# Antibody Fv variants against a gamma-butyrobetaine hydroxylase-like domain

The target is a gamma-butyrobetaine hydroxylase-like N-terminal domain-containing protein from Chloroflexota.

Target sequence: MSMTNKVRPTHVTADRERRVVIIQWSDGRECSYSFAGLRAVCPCVLCQGGHALMGRPADRLLLAKSQNDALNLDAATPVGSYAVQFAWNDGHDSGIYTWDYLYEAGL

Starting Fv, with heavy (HC) and light (LC) chains each numbered sequentially: VH: QITLKESGPTLVKPTQTLTLTCTFSGFSLSNSDNKVSWIRQPPGKALEWLALIRHNDKVYNNPSLKSRLTVTKDTSKNQVVLTMTNMDPVDTATYYCARTGGPYTLDYWGQGTLVTVSS VL: DIQMTQSPSSLSTSVGDRVTITCRASQGVFFLLAWYQQKPGKAPKLLIYEVNKLQSGVASRFSGSGSGTDFTFTISSLQPEDVATYFCQQGSGQTITFGQGTKLEIK

Predicted complex (target, then binder):
């Protein structure tokens, strides 16, 4: 599926009781991403198992099924206009999640 | 109940090294959700964050002060130590330690200690 | 390094009035925005975290709103005990930056 240009987040927040990141998108969609799911699909080189596996779409099943009651989100940092970097309470902070990656993961 | 208290010298001469200890109770740095920050406030001026230390000893620093700061912890004693080198009169401020939770909010503060830097 | 600019620097108004203080970030901070109250000689007290969430034990007349780079703190009906200096704070980029403060007085 070709990604449409110009779908970008209009609002990004977290609900720590539900342990989710909530993103409202410019096309009117609202997507909810669990902390455990986001951590499990972290797109960084280490989490993907090497450079050859980079750039693939998120594993939606892994995103949906992952559970980790101890995991919390420490920070979210904008990376240019194209991505967000999440820092997790387990010390992992090397994942740069593009908006395209997150939008496709939420479909 | 969660409490924090700063201790250390209140008068320091220029060029000396400042060492402050934050002693806290009611939470532990063995819990990865807890962090401790150091913040200072010159008299009548804005708050300035100095650093935080996490459960895994990772330290994030104010970039403008990074070369002067060292932060360490002793989890078993519930203590965090700030060391700041080459003190100058402009470093005169009230120094606070505070618990830093996710999402990097400072929900419990010590009472602060005034450190004066003068000859 | 994310700069935080508060407006106004000081404000004098009457008991019962609505108070509005704004904070602008030099770049997006997502949901990592907090508001503090500080009375003379005291440590700051957290009022609002994650833009619009009320800290436990804080009166409901305090509220926060905003997104992206522009954030607002509101006291719906000013009380005498609300005389203080108010600071905004961001936590994006795994650094913490405060606004310069807004001194609030009663006429």
């Amino acid at each position: 599926m070709s990604m449409t240009n110009k779908v970008r987040p209009t609002h990004v927040t977290a609900d720590r009781e539900r342990r989710v990141v909530i993103i409202q998108w410019s096309d009117g969609r609202e997507c909810s991403y669990s902390f455990a799911g986001l951590r499990a699909v972290c797109p960084c080189v280490l989490c993907q198992g090497g450079h050859a596996l980079m750039g693939r779409p998120a594993d939606r099943l892994l995103l949906a099924k992952s559970q980790n009651d101890a995991l919390n989100l420490d920070a979210a940092t904008p990376v240019g206009s194209y991505a967000v970097q999440f820092a997790w309470n387990d010390g992992h902070d090397s994942g740069i999640y593009t908006w395209d990656y997150l939008y496709e993961a939420g479909l | 109940q969660i409490t924090l208290k700063e201790s250390g010298p209140t008068l320091v001469k220029p060029t000396q090294t400042l060492t402050l200890t934050c002693t806290f109770s009611g939470f532990s740095l063995s819990n990865s959700d807890n962090k401790v920050s150091w913040i200072r406030q010159p008299p009548g001026k804005a708050l300035e964050w100095l650093a935080l230390i996490r459960h895994n000893d990772k330290v994030y620093n104010n970039p403008s002060l990074k070369s002067r700061l060292t932060v360490t912890k002793d989890t078993s004693k519930n203590q965090v130590v700030l060391t700041m080198t080459n003190m100058d009169p402009v470093d005169t401020a009230t120094y606070y330690c505070a618990r830093t939770g996710g999402p990097y909010t400072l929900d419990y503060w010590g009472q602060g200690t005034l450190v004066t830097v003068s000859s | 390094d994310i700069q935080m600019t508060q407006s106004p620097s000081s404000l004098s108004t009457s008991v019962g009035d609505r108070v509005t203080i704004t904070c602008r970030a030099s770049q997006g901070v997502f949901f990592l925005l907090a508001w503090y109250q500080q009375k003379p000689g005291k440590a700051p007290k957290l009022l609002i975290y994650e833009v619009n969430k009320l800290q436990s034990g804080v009166a409901s007349r305090f509220s926060g709103s905003g997104s992206g780079t522009d954030f607002t703190f509101t006291i719906s009906s000013l009380q005498p005990e609300d005389v203080a200096t108010y600071f905004c704070q961001q936590g994006s980029g795994q650094t913490i930056t405060f606004g310069q403060g807004t001194k609030l007085e009663i006429k």

All structures and binding outcomes here are computed predictions, not measurements.

## Mutant 1: HC Gly102Pro

HC Gly102Pro, in CDR-H3, gives a large predicted gain and becomes the current lead. Glycine only grazes target Arg16 and Leu73, whereas proline rests against target Asn72. Elsewhere, LC Phe31 trades contact with target Leu73 for target Val12. Proline restricts the backbone, so it may help by holding the loop in a suitable shape.

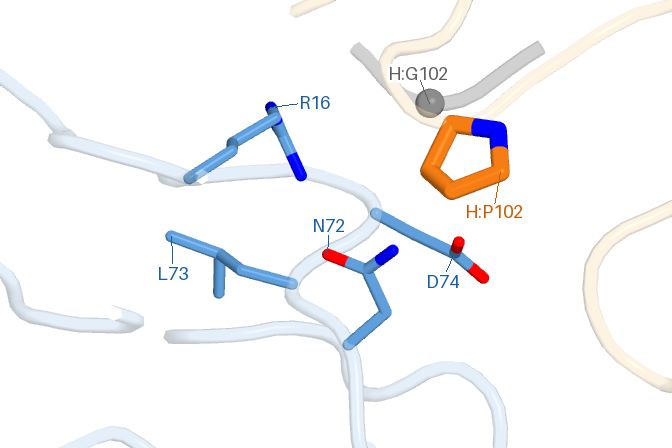
HC Gly102Pro, with the old residue in gray, the new one in orange, and target Arg16, Asn72, Leu73 and Asp74 in blue. In every panel, a dashed line is a polar contact in that particular model; the description keeps to bonds found in a majority of the models.

## Mutant 2: HC Tyr104Lys

The modelled interaction gets weaker with HC Tyr104Lys, so the current lead stays. This CDR-H3 tyrosine lies against target Asp74 and Ala75 and shares a backbone-to-backbone hydrogen bond with that aspartate. Lysine hardly reaches the aspartate despite its opposite charge. New packing between LC Phe31 and target Ala76 apparently cannot compensate.

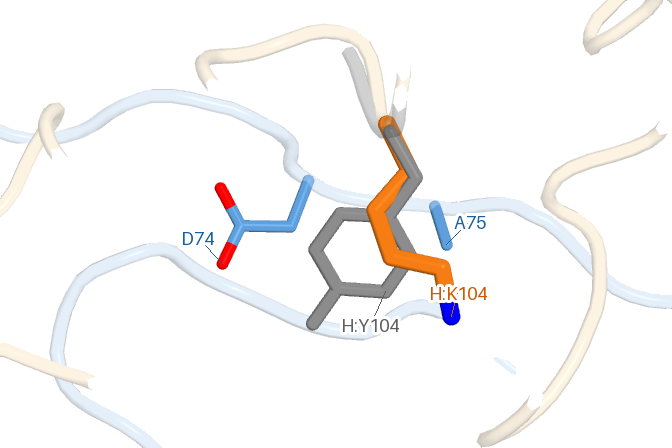
HC Tyr104Lys beside target Asp74 and Ala75.

## Mutant 3: LC Gly28Leu

LC Gly28Leu, in CDR-L1, brings a predicted loss and is dropped. Both residues merely brush target Pro78, so direct contact does not explain it. The neighbours do change: LC Phe30 loses target Thr77, while LC Phe31 picks up target Leu73 and Ala76. Glycine may allow a loop shape that seats these rings better.

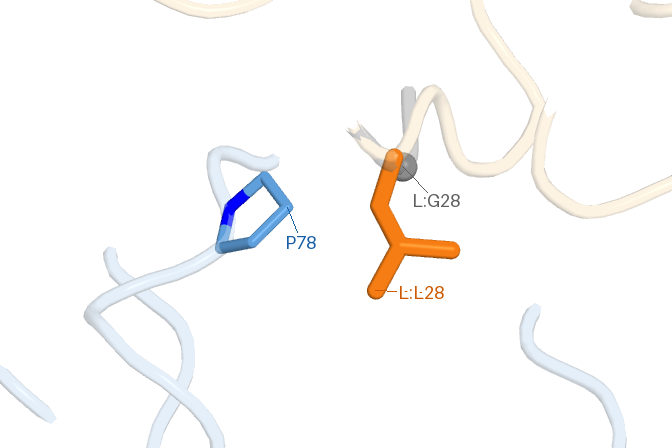
LC Gly28Leu next to target Pro78.

## Mutant 4: LC Gly93Ala

Predicted binding is essentially unchanged by LC Gly93Ala, and the current lead keeps glycine. Either residue at this CDR-L3 position hydrogen-bonds to target Thr77 through its own backbone. That bond needs no side chain, which fits the neutral effect of an added methyl group.

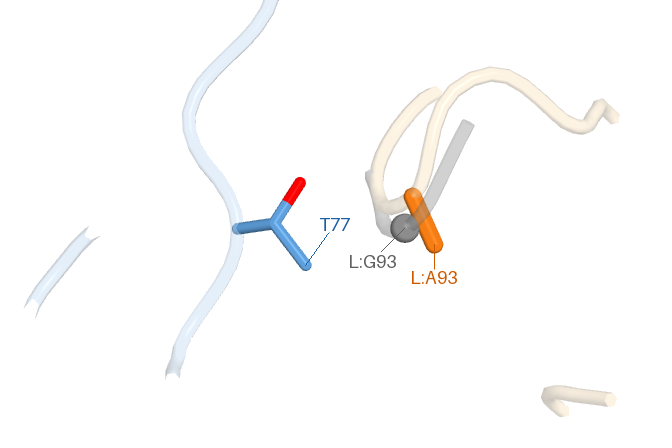
LC Gly93Ala with target Thr77.

## Mutant 5: LC Phe31Tyr

LC Phe31Tyr weakens the modelled interaction and is not kept. In CDR-L1, phenylalanine lies along the target strand at Val12, Thr13 and Ala14. Tyrosine retains the threonine and alanine contacts and adds a hydrogen bond to target Arg16, but leaves the valine. The polar bond, which must compete with water, may be worth less than the lost packing.

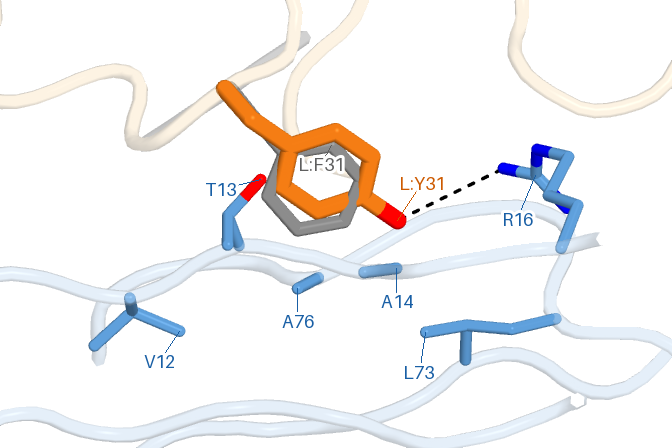
LC Phe31Tyr among target Val12, Thr13, Ala14 and Arg16.

## Mutant 6: HC Tyr104Ser

A predicted loss follows from HC Tyr104Ser, so tyrosine stays. Serine makes only glancing contact with target Asp74, giving up the backbone hydrogen bond and the packing against target Asp74 and Ala75. Since a long charged residue and a small polar one both fall short, the ring's broad surface is probably what matters.

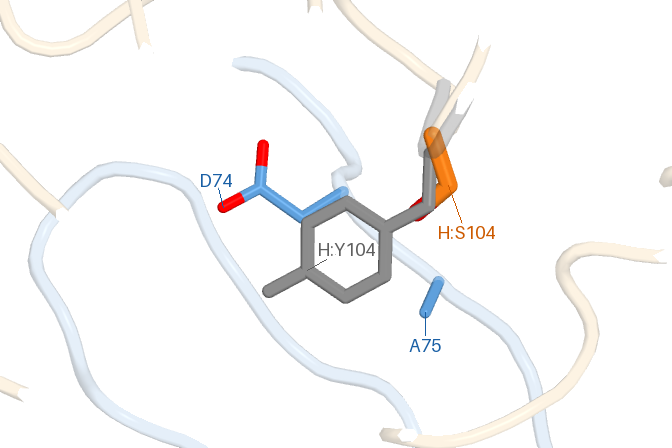
HC Tyr104Ser beside target Asp74 and Ala75.

## Mutant 7: HC Lys35Gln

With HC Lys35Gln, the modelled interaction gets much weaker, and the edit is discarded. This CDR-H1 lysine forms a salt bridge with target Asp74, which neutral glutamine cannot reproduce. The mutant cannot be placed reliably on the target, so its contacts are unknown, but the charge pair looks like an anchor.

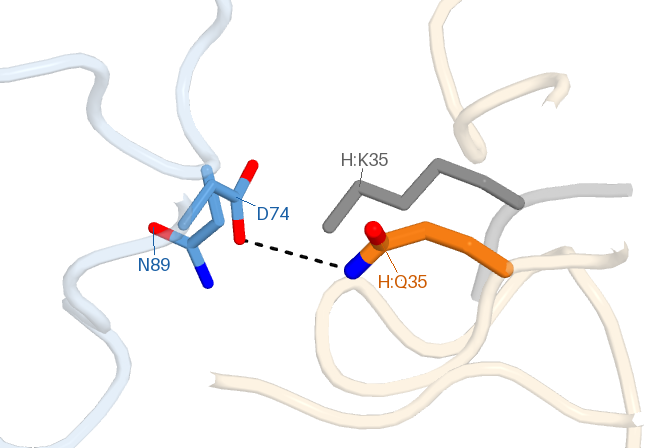
HC Lys35Gln with target Asp74 and Asn89.

## Mutant 8: LC Ser92Leu

LC Ser92Leu, in CDR-L3, produces a predicted loss and is set aside. Serine hydrogen-bonds to the backbone of target Ala76, whereas leucine leans on target Thr77 and Pro78. A small hydroxyl that satisfies a backbone polar group seems to suit this spot better than hydrophobic bulk.

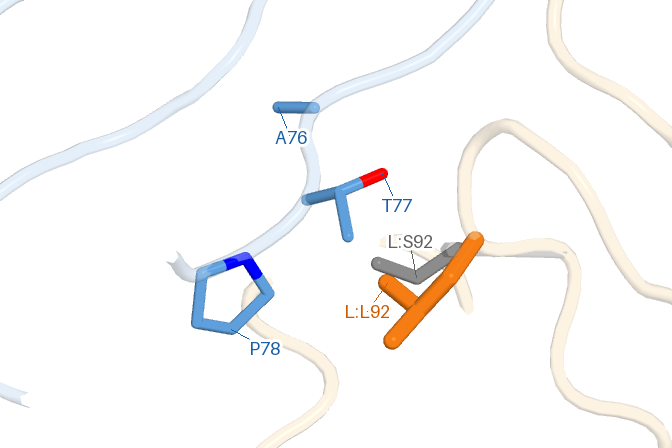
LC Ser92Leu alongside target Ala76, Thr77 and Pro78.

## Mutant 9: HC Ser32Gly

The modelled interaction gets stronger with HC Ser32Gly, which joins HC Gly102Pro in the current lead. Serine in this CDR-H1 position hydrogen-bonds to target Asn89, while glycine scarcely meets it. The contacts therefore do not explain the gain. Glycine might let the loop adopt a less strained conformation, though that is conjecture.

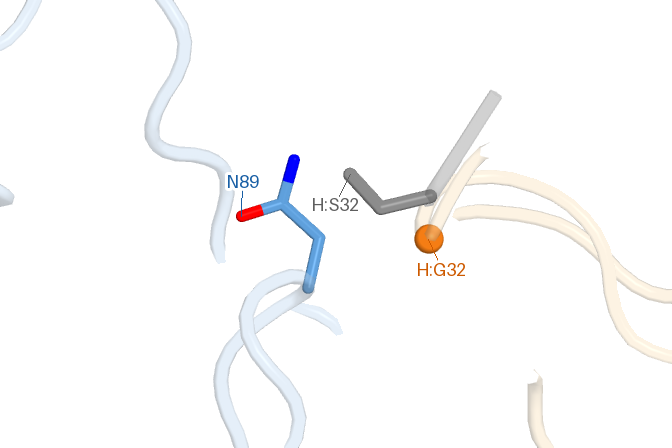
HC Ser32Gly near target Asn89.

## Mutant 10: LC Gly93Asn

LC Gly93Asn leaves predicted binding about level and is not carried forward. Glycine's backbone hydrogen bond to target Thr77 gives way to asparagine packing against the same residue. Together with the alanine result, this suggests a tolerant position where either kind of contact will serve.

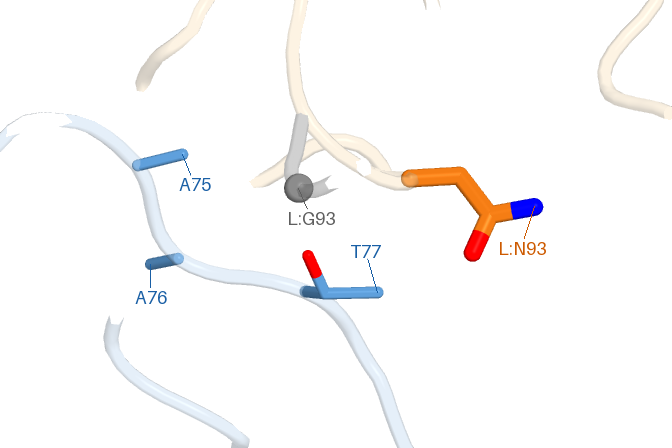
LC Gly93Asn with target Ala75, Ala76 and Thr77.

## Mutant 11: HC His55Phe

There is no appreciable predicted change with HC His55Phe, so histidine remains in CDR-H2. Histidine sits against target Asp90, and phenylalanine extends that contact to target Gly91. This polar loop probably offers a more hydrophobic ring little worth burying.

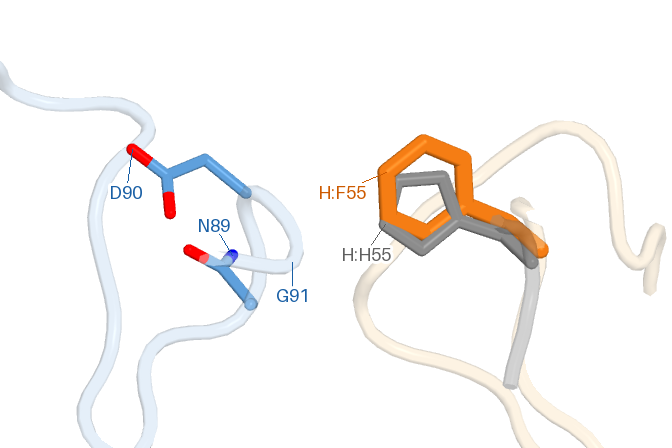
HC His55Phe by target Asn89, Asp90 and Gly91.

## Mutant 12: HC Pro102Leu

HC Pro102Leu comes out as a predicted loss, and proline is retained. In the current lead, proline contacts target Asn72 and Asp74. Leucine keeps only the asparagine contact, and HC Tyr104 loses its backbone hydrogen bond with target Asp74. Proline outranks both flexible glycine and bulkier leucine, which points to backbone shape more than size.

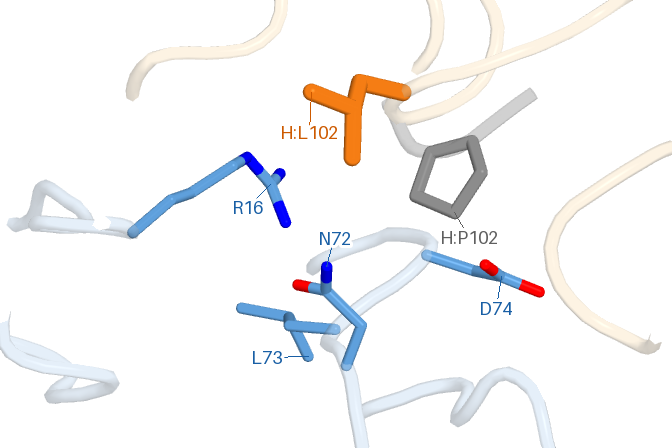
HC Pro102Leu among target Arg16, Asn72, Leu73 and Asp74.

## Mutant 13: HC Pro103Ser

HC Pro103Ser strengthens the modelled interaction and is added to the current lead. Proline at this CDR-H3 position simply rests on target Arg16. Serine hydrogen-bonds to that arginine and also makes a backbone-to-backbone bond with target Asp74. Its hydroxyl and backbone NH, both absent from proline, plausibly suit this polar patch.

The surroundings shift too, so the gain may reflect a wider rearrangement. HC Tyr104 gives up its own backbone bond to target Asp74, and HC Pro102 leaves target Asn72 and Asp74. HC Asp33 gains a hydrogen bond to target Asn72 but approaches the like charge of target Asp74.

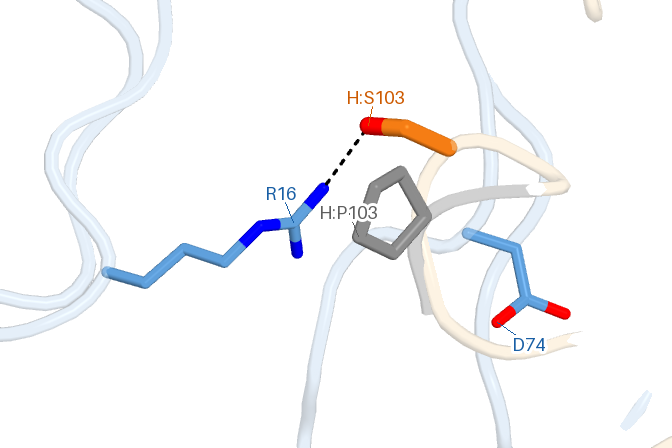
HC Pro103Ser with target Arg16 and Asp74.

## Mutant 14: LC Ser92Leu

On the updated lead, LC Ser92Leu causes a large predicted loss and is rejected. The hydrogen bond to the backbone of target Ala76 disappears again, and leucine now contacts only target Pro78. LC Leu32 also loses target Ala76, and HC His55 loses target Asp90. Disruption reaching both chains may explain why the edit costs more in this background.

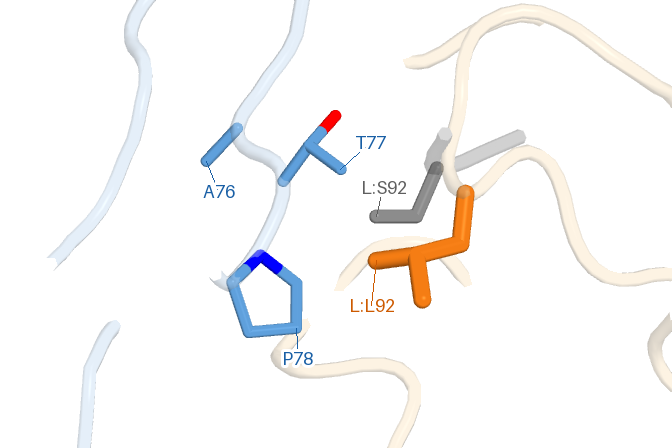
LC Ser92Leu beside target Ala76, Thr77 and Pro78.

## Mutant 15: HC Asn56Gly

The modelled interaction holds roughly steady with HC Asn56Gly, and the current lead stands. This CDR-H2 asparagine only skims target Gly91, and glycine has no persistent target contact, so there seems to be little at stake here.

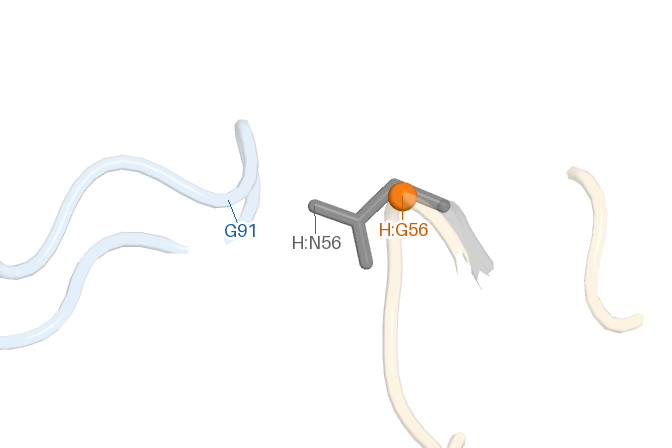
HC Asn56Gly near target Gly91.

## The best design and what the target wants

The best design overall is HC Ser32Gly + HC Gly102Pro + HC Pro103Ser, a large predicted gain over the start, with a confidently modelled interface.

Final sequence: VH: QITLKESGPTLVKPTQTLTLTCTFSGFSLSNGDNKVSWIRQPPGKALEWLALIRHNDKVYNNPSLKSRLTVTKDTSKNQVVLTMTNMDPVDTATYYCARTGPSYTLDYWGQGTLVTVSS VL: DIQMTQSPSSLSTSVGDRVTITCRASQGVFFLLAWYQQKPGKAPKLLIYEVNKLQSGVASRFSGSGSGTDFTFTISSLQPEDVATYFCQQGSGQTITFGQGTKLEIK

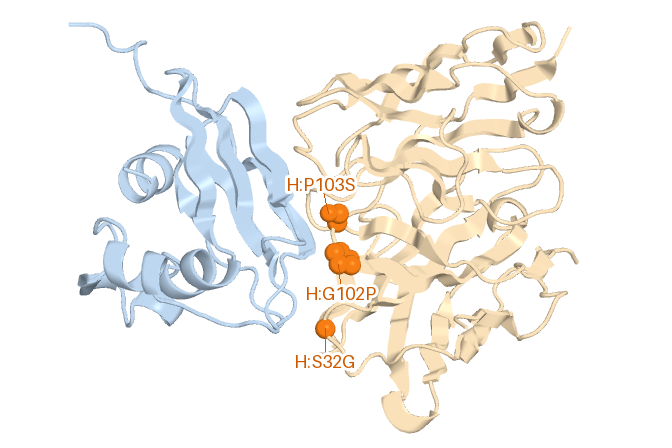
The whole final complex, with the target in pale blue, the binder in pale orange and the side chains that differ from the start as orange spheres.

The predictions favor positive charge facing the target's aspartates, above all HC Lys35 against target Asp74. HC Arg54 forms salt bridges with target Asp74 and Asp93, HC Lys58 and HC Tyr60 also engage target Asp93, and LC Glu50 pairs with target Arg16, although no mutant tests these.

For packing, they favor aromatic rings along the target's strands: HC Tyr104 on target Asp74 and Ala75, and LC Phe31 on target Thr13 and Ala14. LC Phe30, never edited, covers a largely hydrophobic patch including target Val12, Pro78, Val84 and Trp99.

In the binder's loops, they favor proline at HC 102, hydrogen-bonding serines at HC 103 and LC 92, and glycines at HC 32 and LC 28. HC 55, HC 56 and LC 93 tolerate the replacements tried. The edits to avoid, on these predictions, are neutralizing HC Lys35, removing the ring of HC Tyr104, adding a hydroxyl to LC Phe31, and placing leucine at LC 28, LC 92 or HC 102.